# Notebook: a three-helix minibinder against dUTP diphosphatase

The target is a dUTP diphosphatase from Pseudomonadota, an enzyme that breaks down dUTP and so helps keep uracil out of DNA. The binder is a 94-residue helical minibinder.

Target sequence: MELKAKKFTPDAILPEYKTTGSAGADLCANETVVVKPGQATLIKLGIGFDIPKNHMMLLALRSSTPRKKGLFIPNGMGIIDSDYKGEFMLLVAPLGNEEVVVEKGERIAQTILVPCKHIVNADVEITKIVEVAELEESERGEGGFGSTGK
Starting binder: GSVAEAEEKLLKGSIRFVSKRYNKMKKTEKEIEGLSKKEKKKKIEAFEAEAAKNFKKFKKEYGKAIKLAPAYAARIMSVIIEKVDMFLEALAES

Here is the predicted structure of the unmutated complex.
């Protein structure tokens, strides 16, 4: 199955999977942007997709970006619904106190096509919710950070 | 009190929290330089304990915004947890 992509400018860089085992396709910044401390900044990626029904696309930083550029996504991964036909944009903020420059053409993000269970047609299996008295133990438990214990 | 206002407040809170913890991590890196293994462990545990206190305060301070935008708040809090874990790993490796 082919994933249809649109360039929002003639010089936008079409994403590609680097290997047959790649979970996602790399996306490039489509503009040079100064990311200022203390605020969130949107970076245009120059690409949009015809996302298949019953799917969504995740948008994340490349794994090396936080350490190399000192950036993070302050509201988590982008979650892009199948009815969104606009340009993909990455929301970032600096980890530290200094401005970060992202250059046009720089590979900064990755996107992953994921099946979505929010379904409204007759051919869709409904995920059944069942009540349990107790949840199974995990290493993380209810704690989150500061209480990982490991 | 709109959902949009709650989301903006949580987003700004995330940026402030993470930046504050990052700056503390950088300070802690310098403080542990040259310390014994025992004293280094103490400093890292203190960083972790302080982060836990700050997160508890975050949940309290942003309680109304969390109630108004619970799915968004869950995303925000997962980001905070992930970044603090990353900072702890960086300290352990230094």

Structures and outcomes alike are computed: every verdict on binding here is a prediction from a modeled interface, not a measurement.

The site is mostly nonpolar, with polar edges. On the binder's helix 1, Leu11 and Ile15 lie against the target's Pro74, Leu91 and Ala93, Val18 meets Phe72, and Tyr22 covers Leu95 and Gly96. Asn23 hydrogen-bonds to the target's Asn97. On helix 3, Tyr72, Ile76 and Val79 touch Asn75, Arg75 hydrogen-bonds to the backbone of Asn75 and Met77, Phe87 meets Leu95, and Glu93 forms a salt bridge with Arg67. Helix 2 makes no direct contact.

Each round changes the template, the best design so far.

## Round 1: leucine 11 to threonine, isoleucine 15 to glutamate, tyrosine 22 to leucine

In the template, Leu11 touches the target's Pro74, Asn75 and Leu91; Ile15 spans Gly38 to Ala40, Pro74 and Ala93; Tyr22 covers Leu95 and Gly96.

Here's the takeaway for this trio: predicted binding deteriorates sharply, and the template stays. The model finds no trustworthy placement for the variant. A charged glutamate amid nonpolar neighbors is a likely contributor, though the three changes can't be separated.

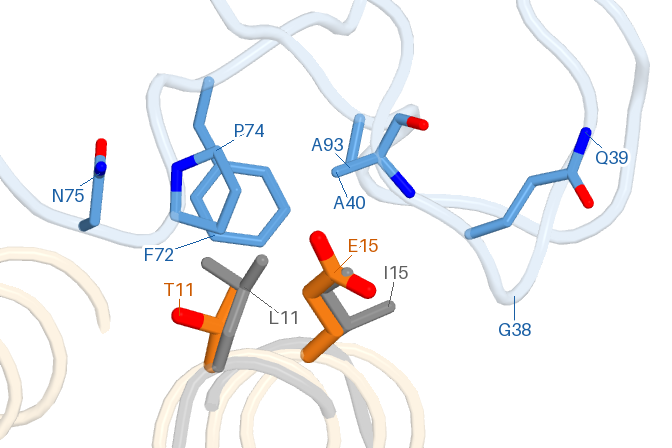
Leucine 11 to threonine and isoleucine 15 to glutamate, with the old side chains gray, the new ones orange and target residues including Pro74, Leu91's neighbor Asn75 and Ala93 blue. These views use one predicted model apiece and draw its polar contacts as dashes; the discussion ignores those that don't recur across predictions.

## Round 2: serine 19 to arginine, alanine 52 to leucine, lysine 83 to valine

Ser19 hydrogen-bonds to the backbone of the target's Leu95. Ala52, on helix 2, touches nothing on the target, and Lys83 lies against Phe72.

Of the two, the template and this variant, the better predicted binder is the variant, which becomes the new template. Arg19 now hydrogen-bonds to Asn97, and Val83 touches both Phe72 and Leu95. Val18 also gains Leu95, while Ser14 loses its hydrogen bond to the backbone of Pro74 and Val79 loses Asn75. Nonpolar valine probably suits its nonpolar neighbors better than lysine did, but the shares of credit are unknown.

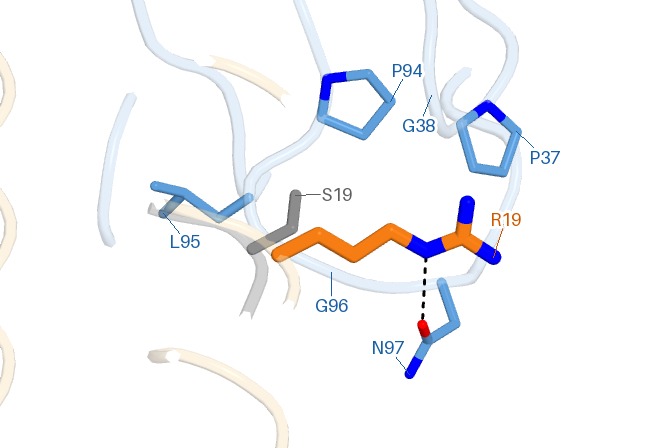
Serine 19 to arginine, beside the target's Leu95, Gly96 and Asn97.

## Round 3: tyrosine 22 to lysine, alanine 51 to glycine, arginine 75 to tyrosine

Tyr22 covers the target's Leu95 and Gly96, Ala51 has no target contact, and Arg75 hydrogen-bonds to the backbone of Asn75 and Met77.

As far as binding the target goes, this set is predicted to be strongly detrimental; the template stays. No reliable pose emerges. Lysine gives up an aromatic surface and tyrosine gives up arginine's charge, and either loss could matter.

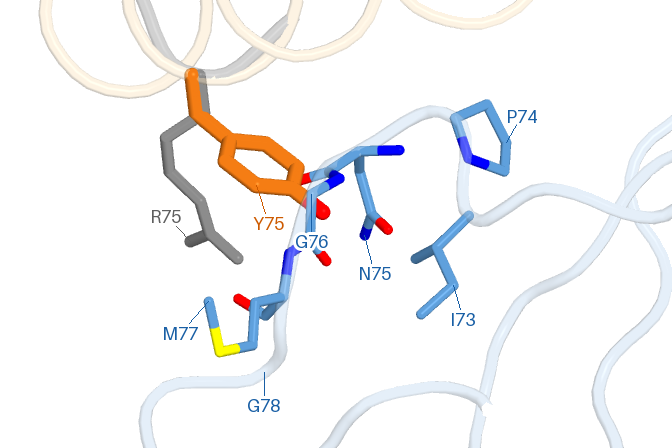
Arginine 75 to tyrosine, near the target's Asn75, Gly76 and Met77.

## Round 4: serine 14 to lysine, leucine 52 to alanine, tyrosine 72 to phenylalanine

Ser14 only grazes the target's Pro74, Leu52 touches nothing there, and Tyr72 rests on Asn75.

Curator note: with these changes in place, the binder is predicted to bind the target much worse, so the template stays. The variant's interface can't be placed with confidence. The old contacts don't single out a cause; a long, charged lysine near Pro74 is one candidate.

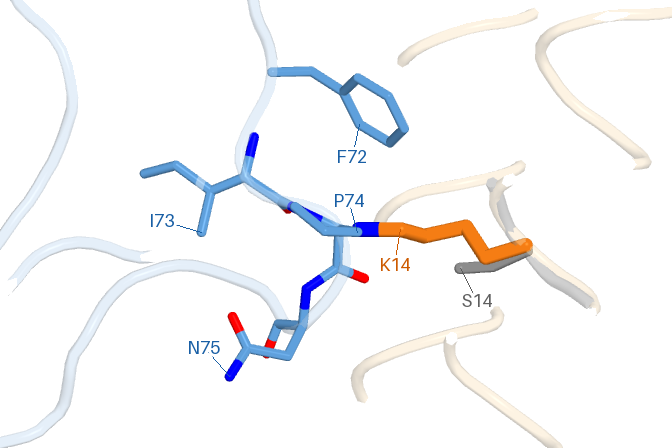
Serine 14 to lysine, near the target's Phe72, Pro74 and Asn75.

## Round 5: arginine 19 to isoleucine, valine 79 to isoleucine, isoleucine 81 to threonine

Arg19 hydrogen-bonds to the target's Asn97, Val79 touches Phe72 and Pro74, and Ile81 has no lasting target contact.

Here's the takeaway for this set: predicted binding falls far below the template, which stays. The new contacts are unresolved. Isoleucine 19 can't offer a side-chain hydrogen bond to Asn97, a plausible part of the loss.

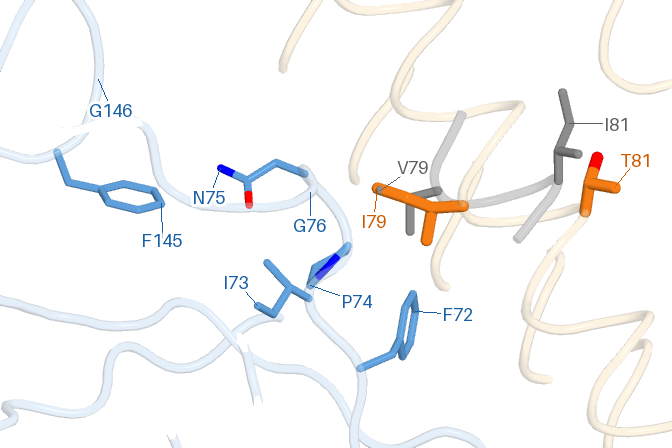
Valine 79 to isoleucine and isoleucine 81 to threonine, with the target's Phe72, Pro74 and Phe145 among the residues drawn.

## Round 6: valine 18 to aspartate, arginine 19 to tyrosine, leucine 52 to alanine

Val18 sits against the target's Phe72 and Leu95, Arg19 hydrogen-bonds to Asn97, and Leu52 is clear of the target.

Of the two, the better predicted binder is the template, by a wide margin, and it stays. The variant yields no dependable pose. Aspartate puts a charge where valine met two nonpolar residues, which probably hurts.

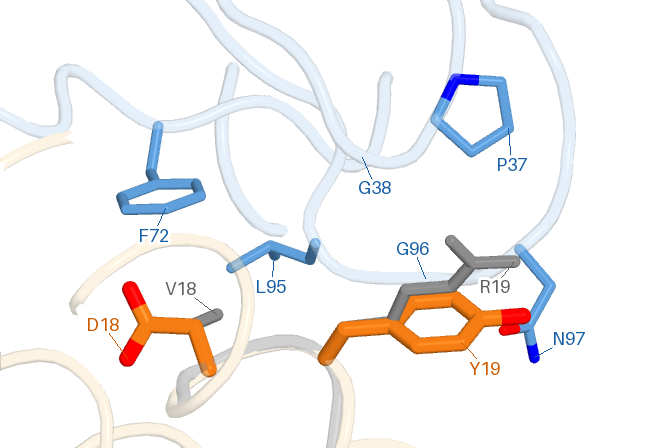
Arginine 19 to tyrosine and valine 18 to aspartate, near the target's Phe72, Leu95 and Asn97.

## Round 7: glutamate 48 to asparagine, leucine 52 to lysine, lysine 57 to alanine

All three residues sit on helix 2, and none touches the target.

As far as binding the target goes, this set is predicted to be beneficial, and it is carried forward as the new template. The new residues make no lasting target contact either, so the contacts don't explain the gain.

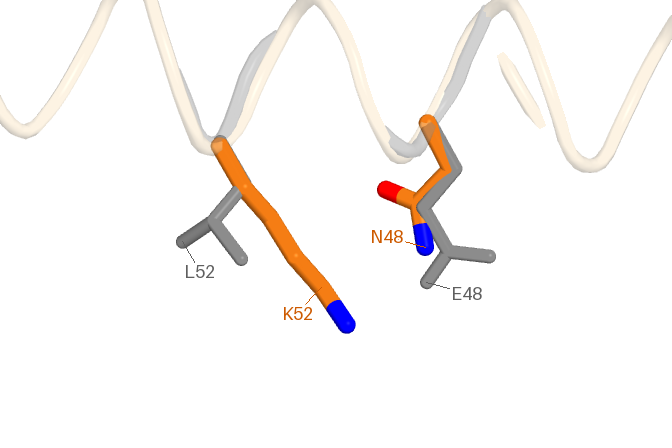
Glutamate 48 to asparagine and leucine 52 to lysine, with no target residue close enough to be drawn.

## Round 8: tyrosine 72 to glutamate, valine 79 to leucine, alanine 90 to valine

Tyr72 rests on the target's Asn75, Val79 touches Phe72 and Pro74, and Ala90 brushes Arg67.

Curator note: with these changes, the binder is predicted to bind the target much worse; the template stays. No pose is reliable enough to read. Glutamate loses tyrosine's aromatic ring over Asn75, one possible reason.

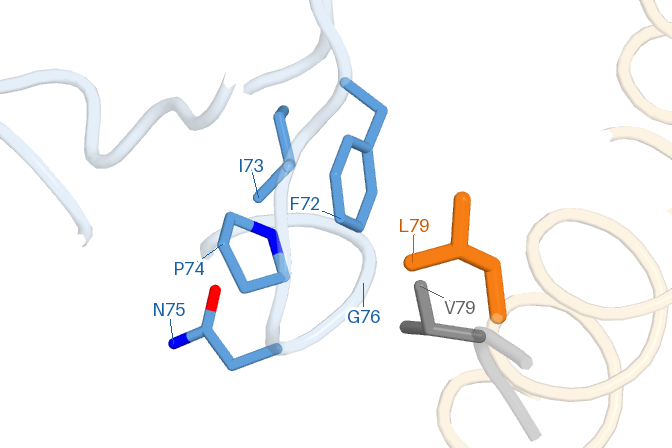
Valine 79 to leucine, near the target's Phe72, Pro74 and Asn75.

## Round 9: tyrosine 22 to methionine, asparagine 23 to tyrosine, tyrosine 72 to arginine

Tyr22 covers the target's Leu95 and Gly96, Asn23 hydrogen-bonds to Asn97, and Tyr72 touches Asn75.

Here's the takeaway for this trio: predicted binding deteriorates badly, and the template stays. The model can't settle the new interface. Replacing small, polar Asn23 with a bulky ring may disturb the pairing with Asn97.

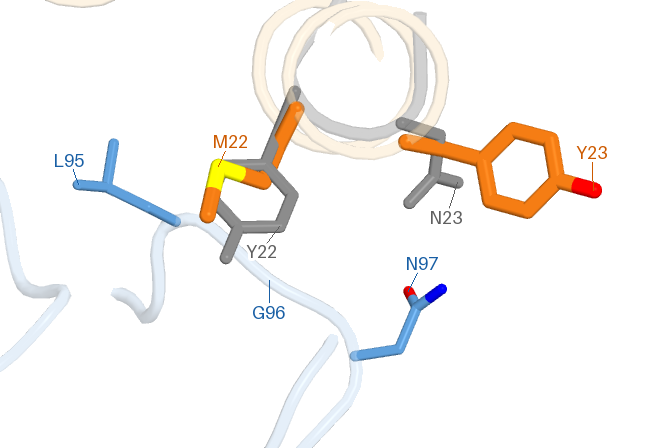
Tyrosine 22 to methionine and asparagine 23 to tyrosine, near the target's Leu95, Gly96 and Asn97.

## Round 10: leucine 11 to lysine, arginine 19 to lysine, glutamate 93 to aspartate

Leu11 touches the target's Pro74 and Leu91, Arg19 lies on Gly96 and hydrogen-bonds to Asn97, and Glu93 pairs with Arg67.

Of the two, the template is the far better predicted binder, and it stays. The variant's contacts remain undefined. Lysine 11 brings charge into a nonpolar patch, the likeliest problem among changes that otherwise keep their charge.

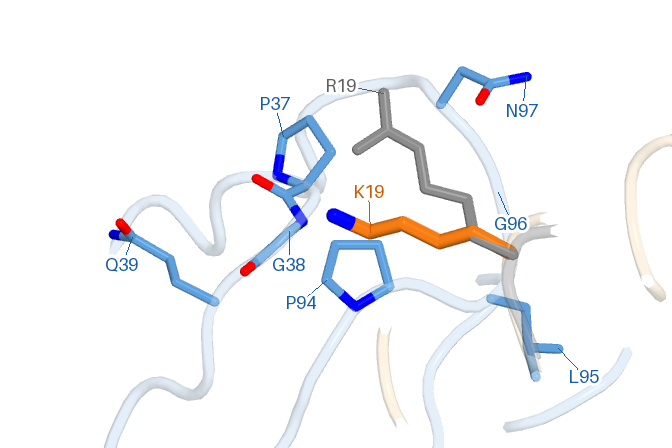
Arginine 19 to lysine, near the target's Gly38, Gly96 and Asn97.

## Round 11: asparagine 23 to glutamine, arginine 75 to proline, valine 79 to alanine

Asn23 hydrogen-bonds to the target's Asn97, Arg75 to the backbone of Asn75 and Met77, and Val79 touches Phe72 and Pro74.

As far as binding the target goes, this set is predicted to be heavily detrimental; the template stays. Gln23 keeps the bond to Asn97, and Ser14 regains one to the backbone of Pro74. But Pro75 and Ala79 make only glancing contacts, and Tyr72 loses Asn75. Proline has no side chain to replace arginine's hydrogen bonds, which probably contributes.

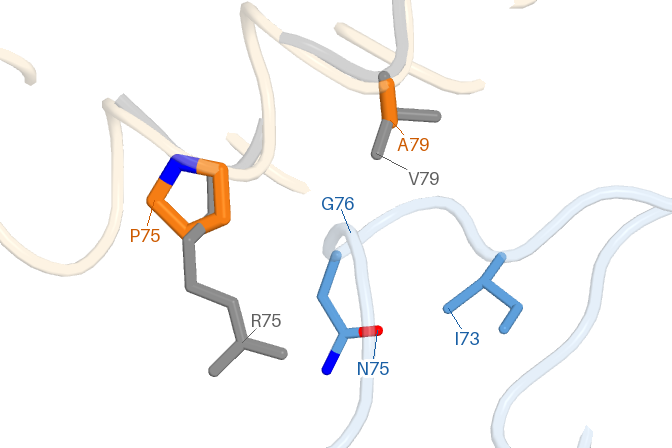
Valine 79 to alanine and arginine 75 to proline, near the target's Ile73, Asn75 and Gly76.

## Round 12: isoleucine 15 to threonine, valine 18 to isoleucine, arginine 19 to valine

Ile15 spans the target's Gly38 to Ala40, Pro74 and Ala93. Val18 meets Phe72 and Leu95, and Arg19 reaches Gly96 and Asn97.

Curator note: with these changes, the binder is predicted to bind the target much worse, and the template stays. No trustworthy pose results. Threonine is more polar than isoleucine and valine can't hydrogen-bond through its side chain, so both may cost something.

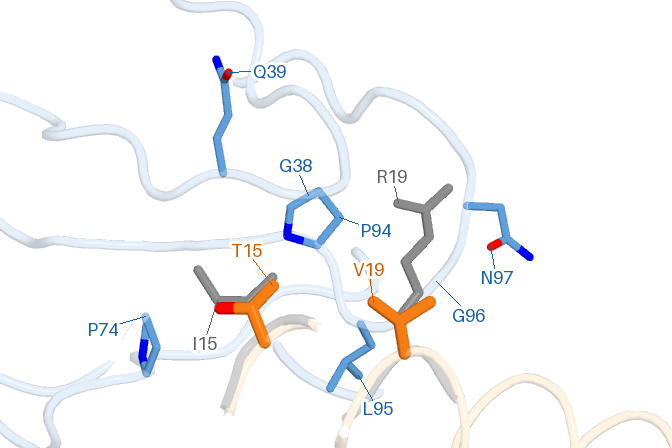
Isoleucine 15 to threonine and arginine 19 to valine, near the target's Gln39, Pro74 and Asn97.

## Round 13: isoleucine 15 to methionine, arginine 19 to glutamate, glutamate 93 to alanine

Ile15 and Arg19 hold the contacts just described, and Glu93 forms its salt bridge with the target's Arg67.

Here's the takeaway for this set: predicted binding deteriorates, plainly rather than drastically, and the template stays. Met15 keeps Gln39, Ala40 and Ala93 but loses Gly38 and Pro74. Glu19 touches Asn97 without the hydrogen bond, Asn23 loses its own bond there, and Ala93 touches nothing. Losing the salt bridge is a likely cost.

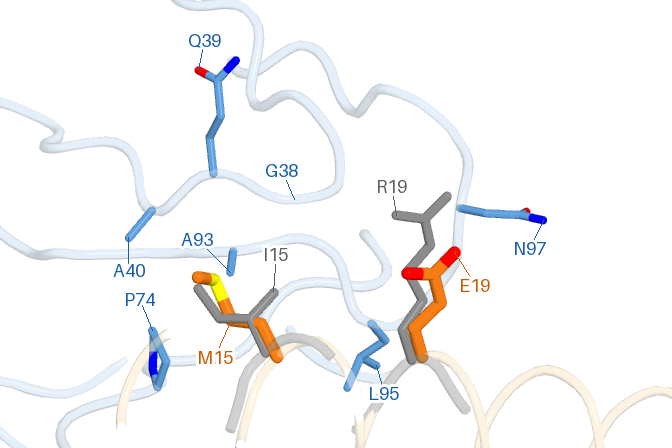
Isoleucine 15 to methionine and arginine 19 to glutamate, near the target's Gln39, Pro74, Ala93 and Asn97.

## Round 14: leucine 11 to valine, asparagine 23 to tyrosine, phenylalanine 87 to tyrosine

Leu11 touches the target's Pro74 and Leu91, Asn23 hydrogen-bonds to Asn97, and Phe87 lies on Leu95.

Of the two, the template is again predicted to bind far better, and it stays. The variant's pose is too uncertain to interpret. Valine is shorter than leucine and may fill the space by Pro74 and Leu91 less well.

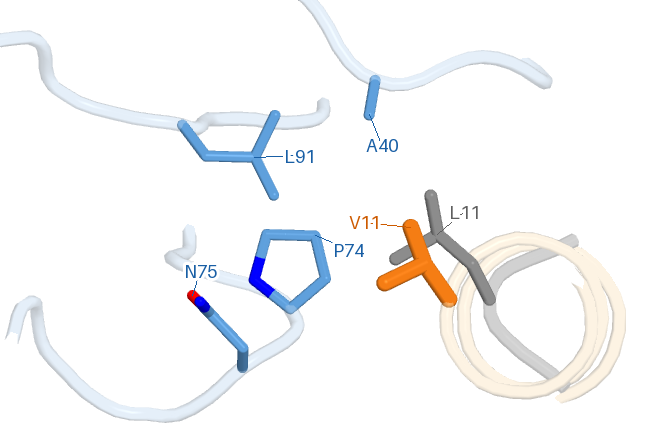
Leucine 11 to valine, near the target's Ala40, Pro74 and Leu91.

## Round 15: serine 14 to threonine, arginine 21 to methionine, methionine 77 to lysine

Ser14 grazes the target's Pro74; the binder's Arg21 and Met77 touch nothing on the target.

As far as binding the target goes, this set is predicted to be beneficial, and it becomes the new template. Thr14 now brushes Phe72 as well as Pro74, positions 21 and 77 stay clear, and Ile76 loses Asn75. These small shifts don't explain the gain.

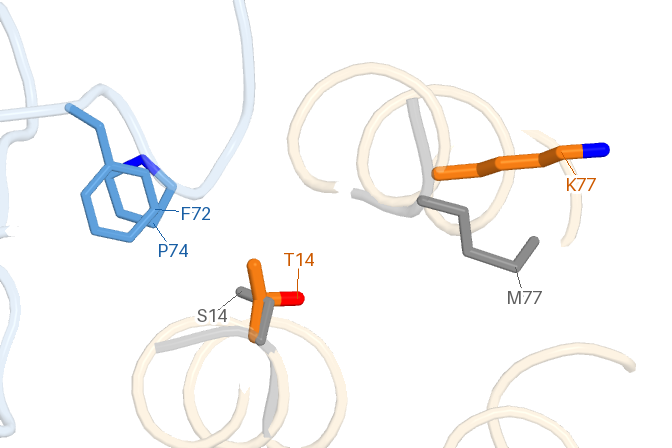
Serine 14 to threonine and methionine 77 to lysine, near the target's Phe72 and Pro74.

## Round 16: lysine 52 to glutamate, arginine 75 to tyrosine, valine 84 to alanine

Lys52 now lies against the target's Phe145, which Val84 brushes. Arg75 hydrogen-bonds to the backbone of Asn75 and Met77.

Curator note: with these changes, the binder is predicted to bind the target much worse; the template stays. Glu52 and Ala84 lose Phe145, and Tyr75 touches Ile79 instead of making the old hydrogen bonds. Arg19 gains Gly38. The lost bonds at position 75 are a reasonable suspect.

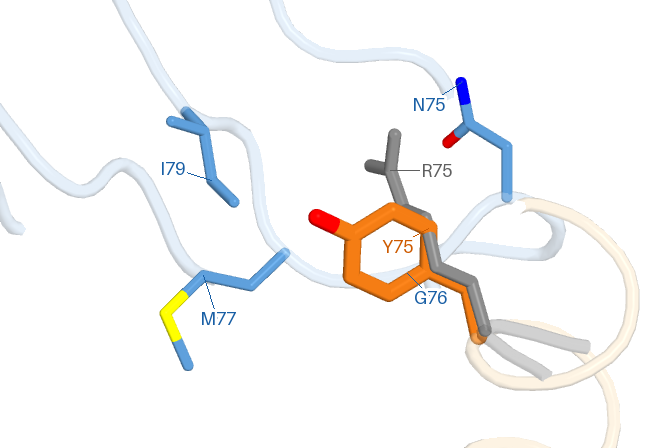
Arginine 75 to tyrosine, near the target's Asn75, Met77 and Ile79.

## Round 17: asparagine 23 to leucine, lysine 52 to arginine, alanine 90 to arginine

Asn23 hydrogen-bonds to the target's Asn97, Lys52 touches Phe145, and Ala90 brushes Arg67.

Here's the takeaway for this trio: predicted binding deteriorates, by a plain margin, and the template stays. Leu23 touches Asn97 without the hydrogen bond, and Arg52 loses Phe145. Arg19 gains Gly96, but Val83 loses Leu95 and Met86 loses Arg67. Arg90 sits against Arg67, where like charges probably repel.

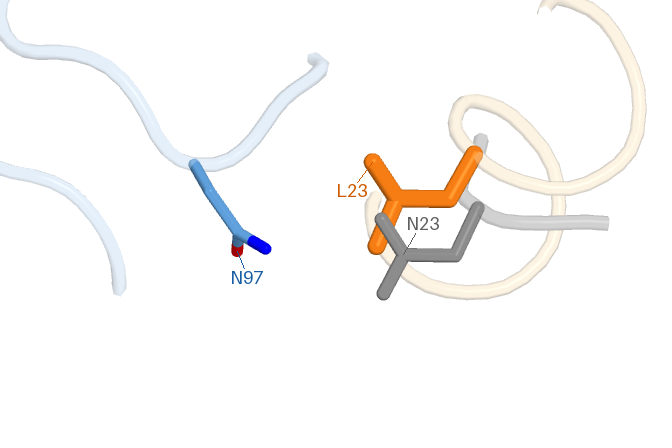
Asparagine 23 to leucine, beside the target's Asn97.

## The best design

The best design is the Round 15 template, predicted to bind far better than the starting binder.

Final binder: GSVAEAEEKLLKGTIRFVRKMYNKMKKTEKEIEGLSKKEKKKKIEAFNAEAKKNFKAFKKEYGKAIKLAPAYAARIKSVIIEVVDMFLEALAES

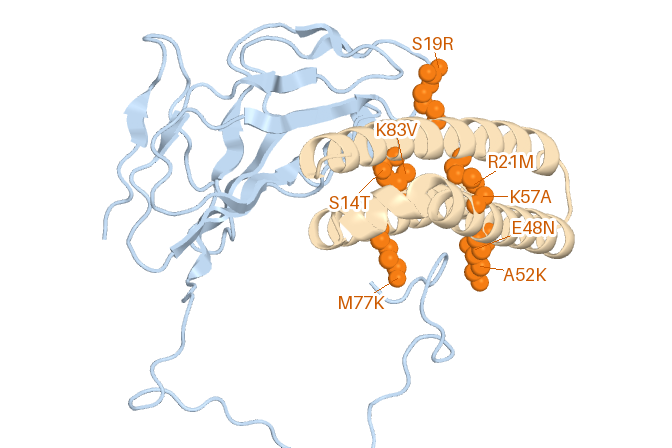
The whole final complex, with the target pale blue, the binder pale orange and the side chains that differ from the start as orange spheres.

## What this target wants from a binder

The predictions favor a nonpolar core on helix 1. Leu11 and Ile15 serve the target's Pro74, Leu91 and Ala93, and Val18 serves Phe72 and Leu95. Every replacement tried there came with a loss, even conservative ones, so keep both the nonpolar character and the size. Tyr22 over Leu95 and Gly96 also looks worth keeping.

Near Asn97, polar side chains are favored: asparagine at 23 and arginine at 19. Lysine at 19 sat in a losing set, so positive charge alone may not be enough. Gln23 kept its bond and still lost, in company with other changes.

On helix 3, keep Arg75 for the backbone of Asn75 and Met77, Tyr72 for Asn75, Val79 and Val83 for the nonpolar surface, Phe87 for Leu95, and Glu93 for Arg67. Avoid added positive charge near Arg67. Helix 2 tolerates change better, and its Lys52 ends up against Phe145, though the reason for its gain is unclear.

Most changes came in sets, so these are leanings for each position, not isolated proofs.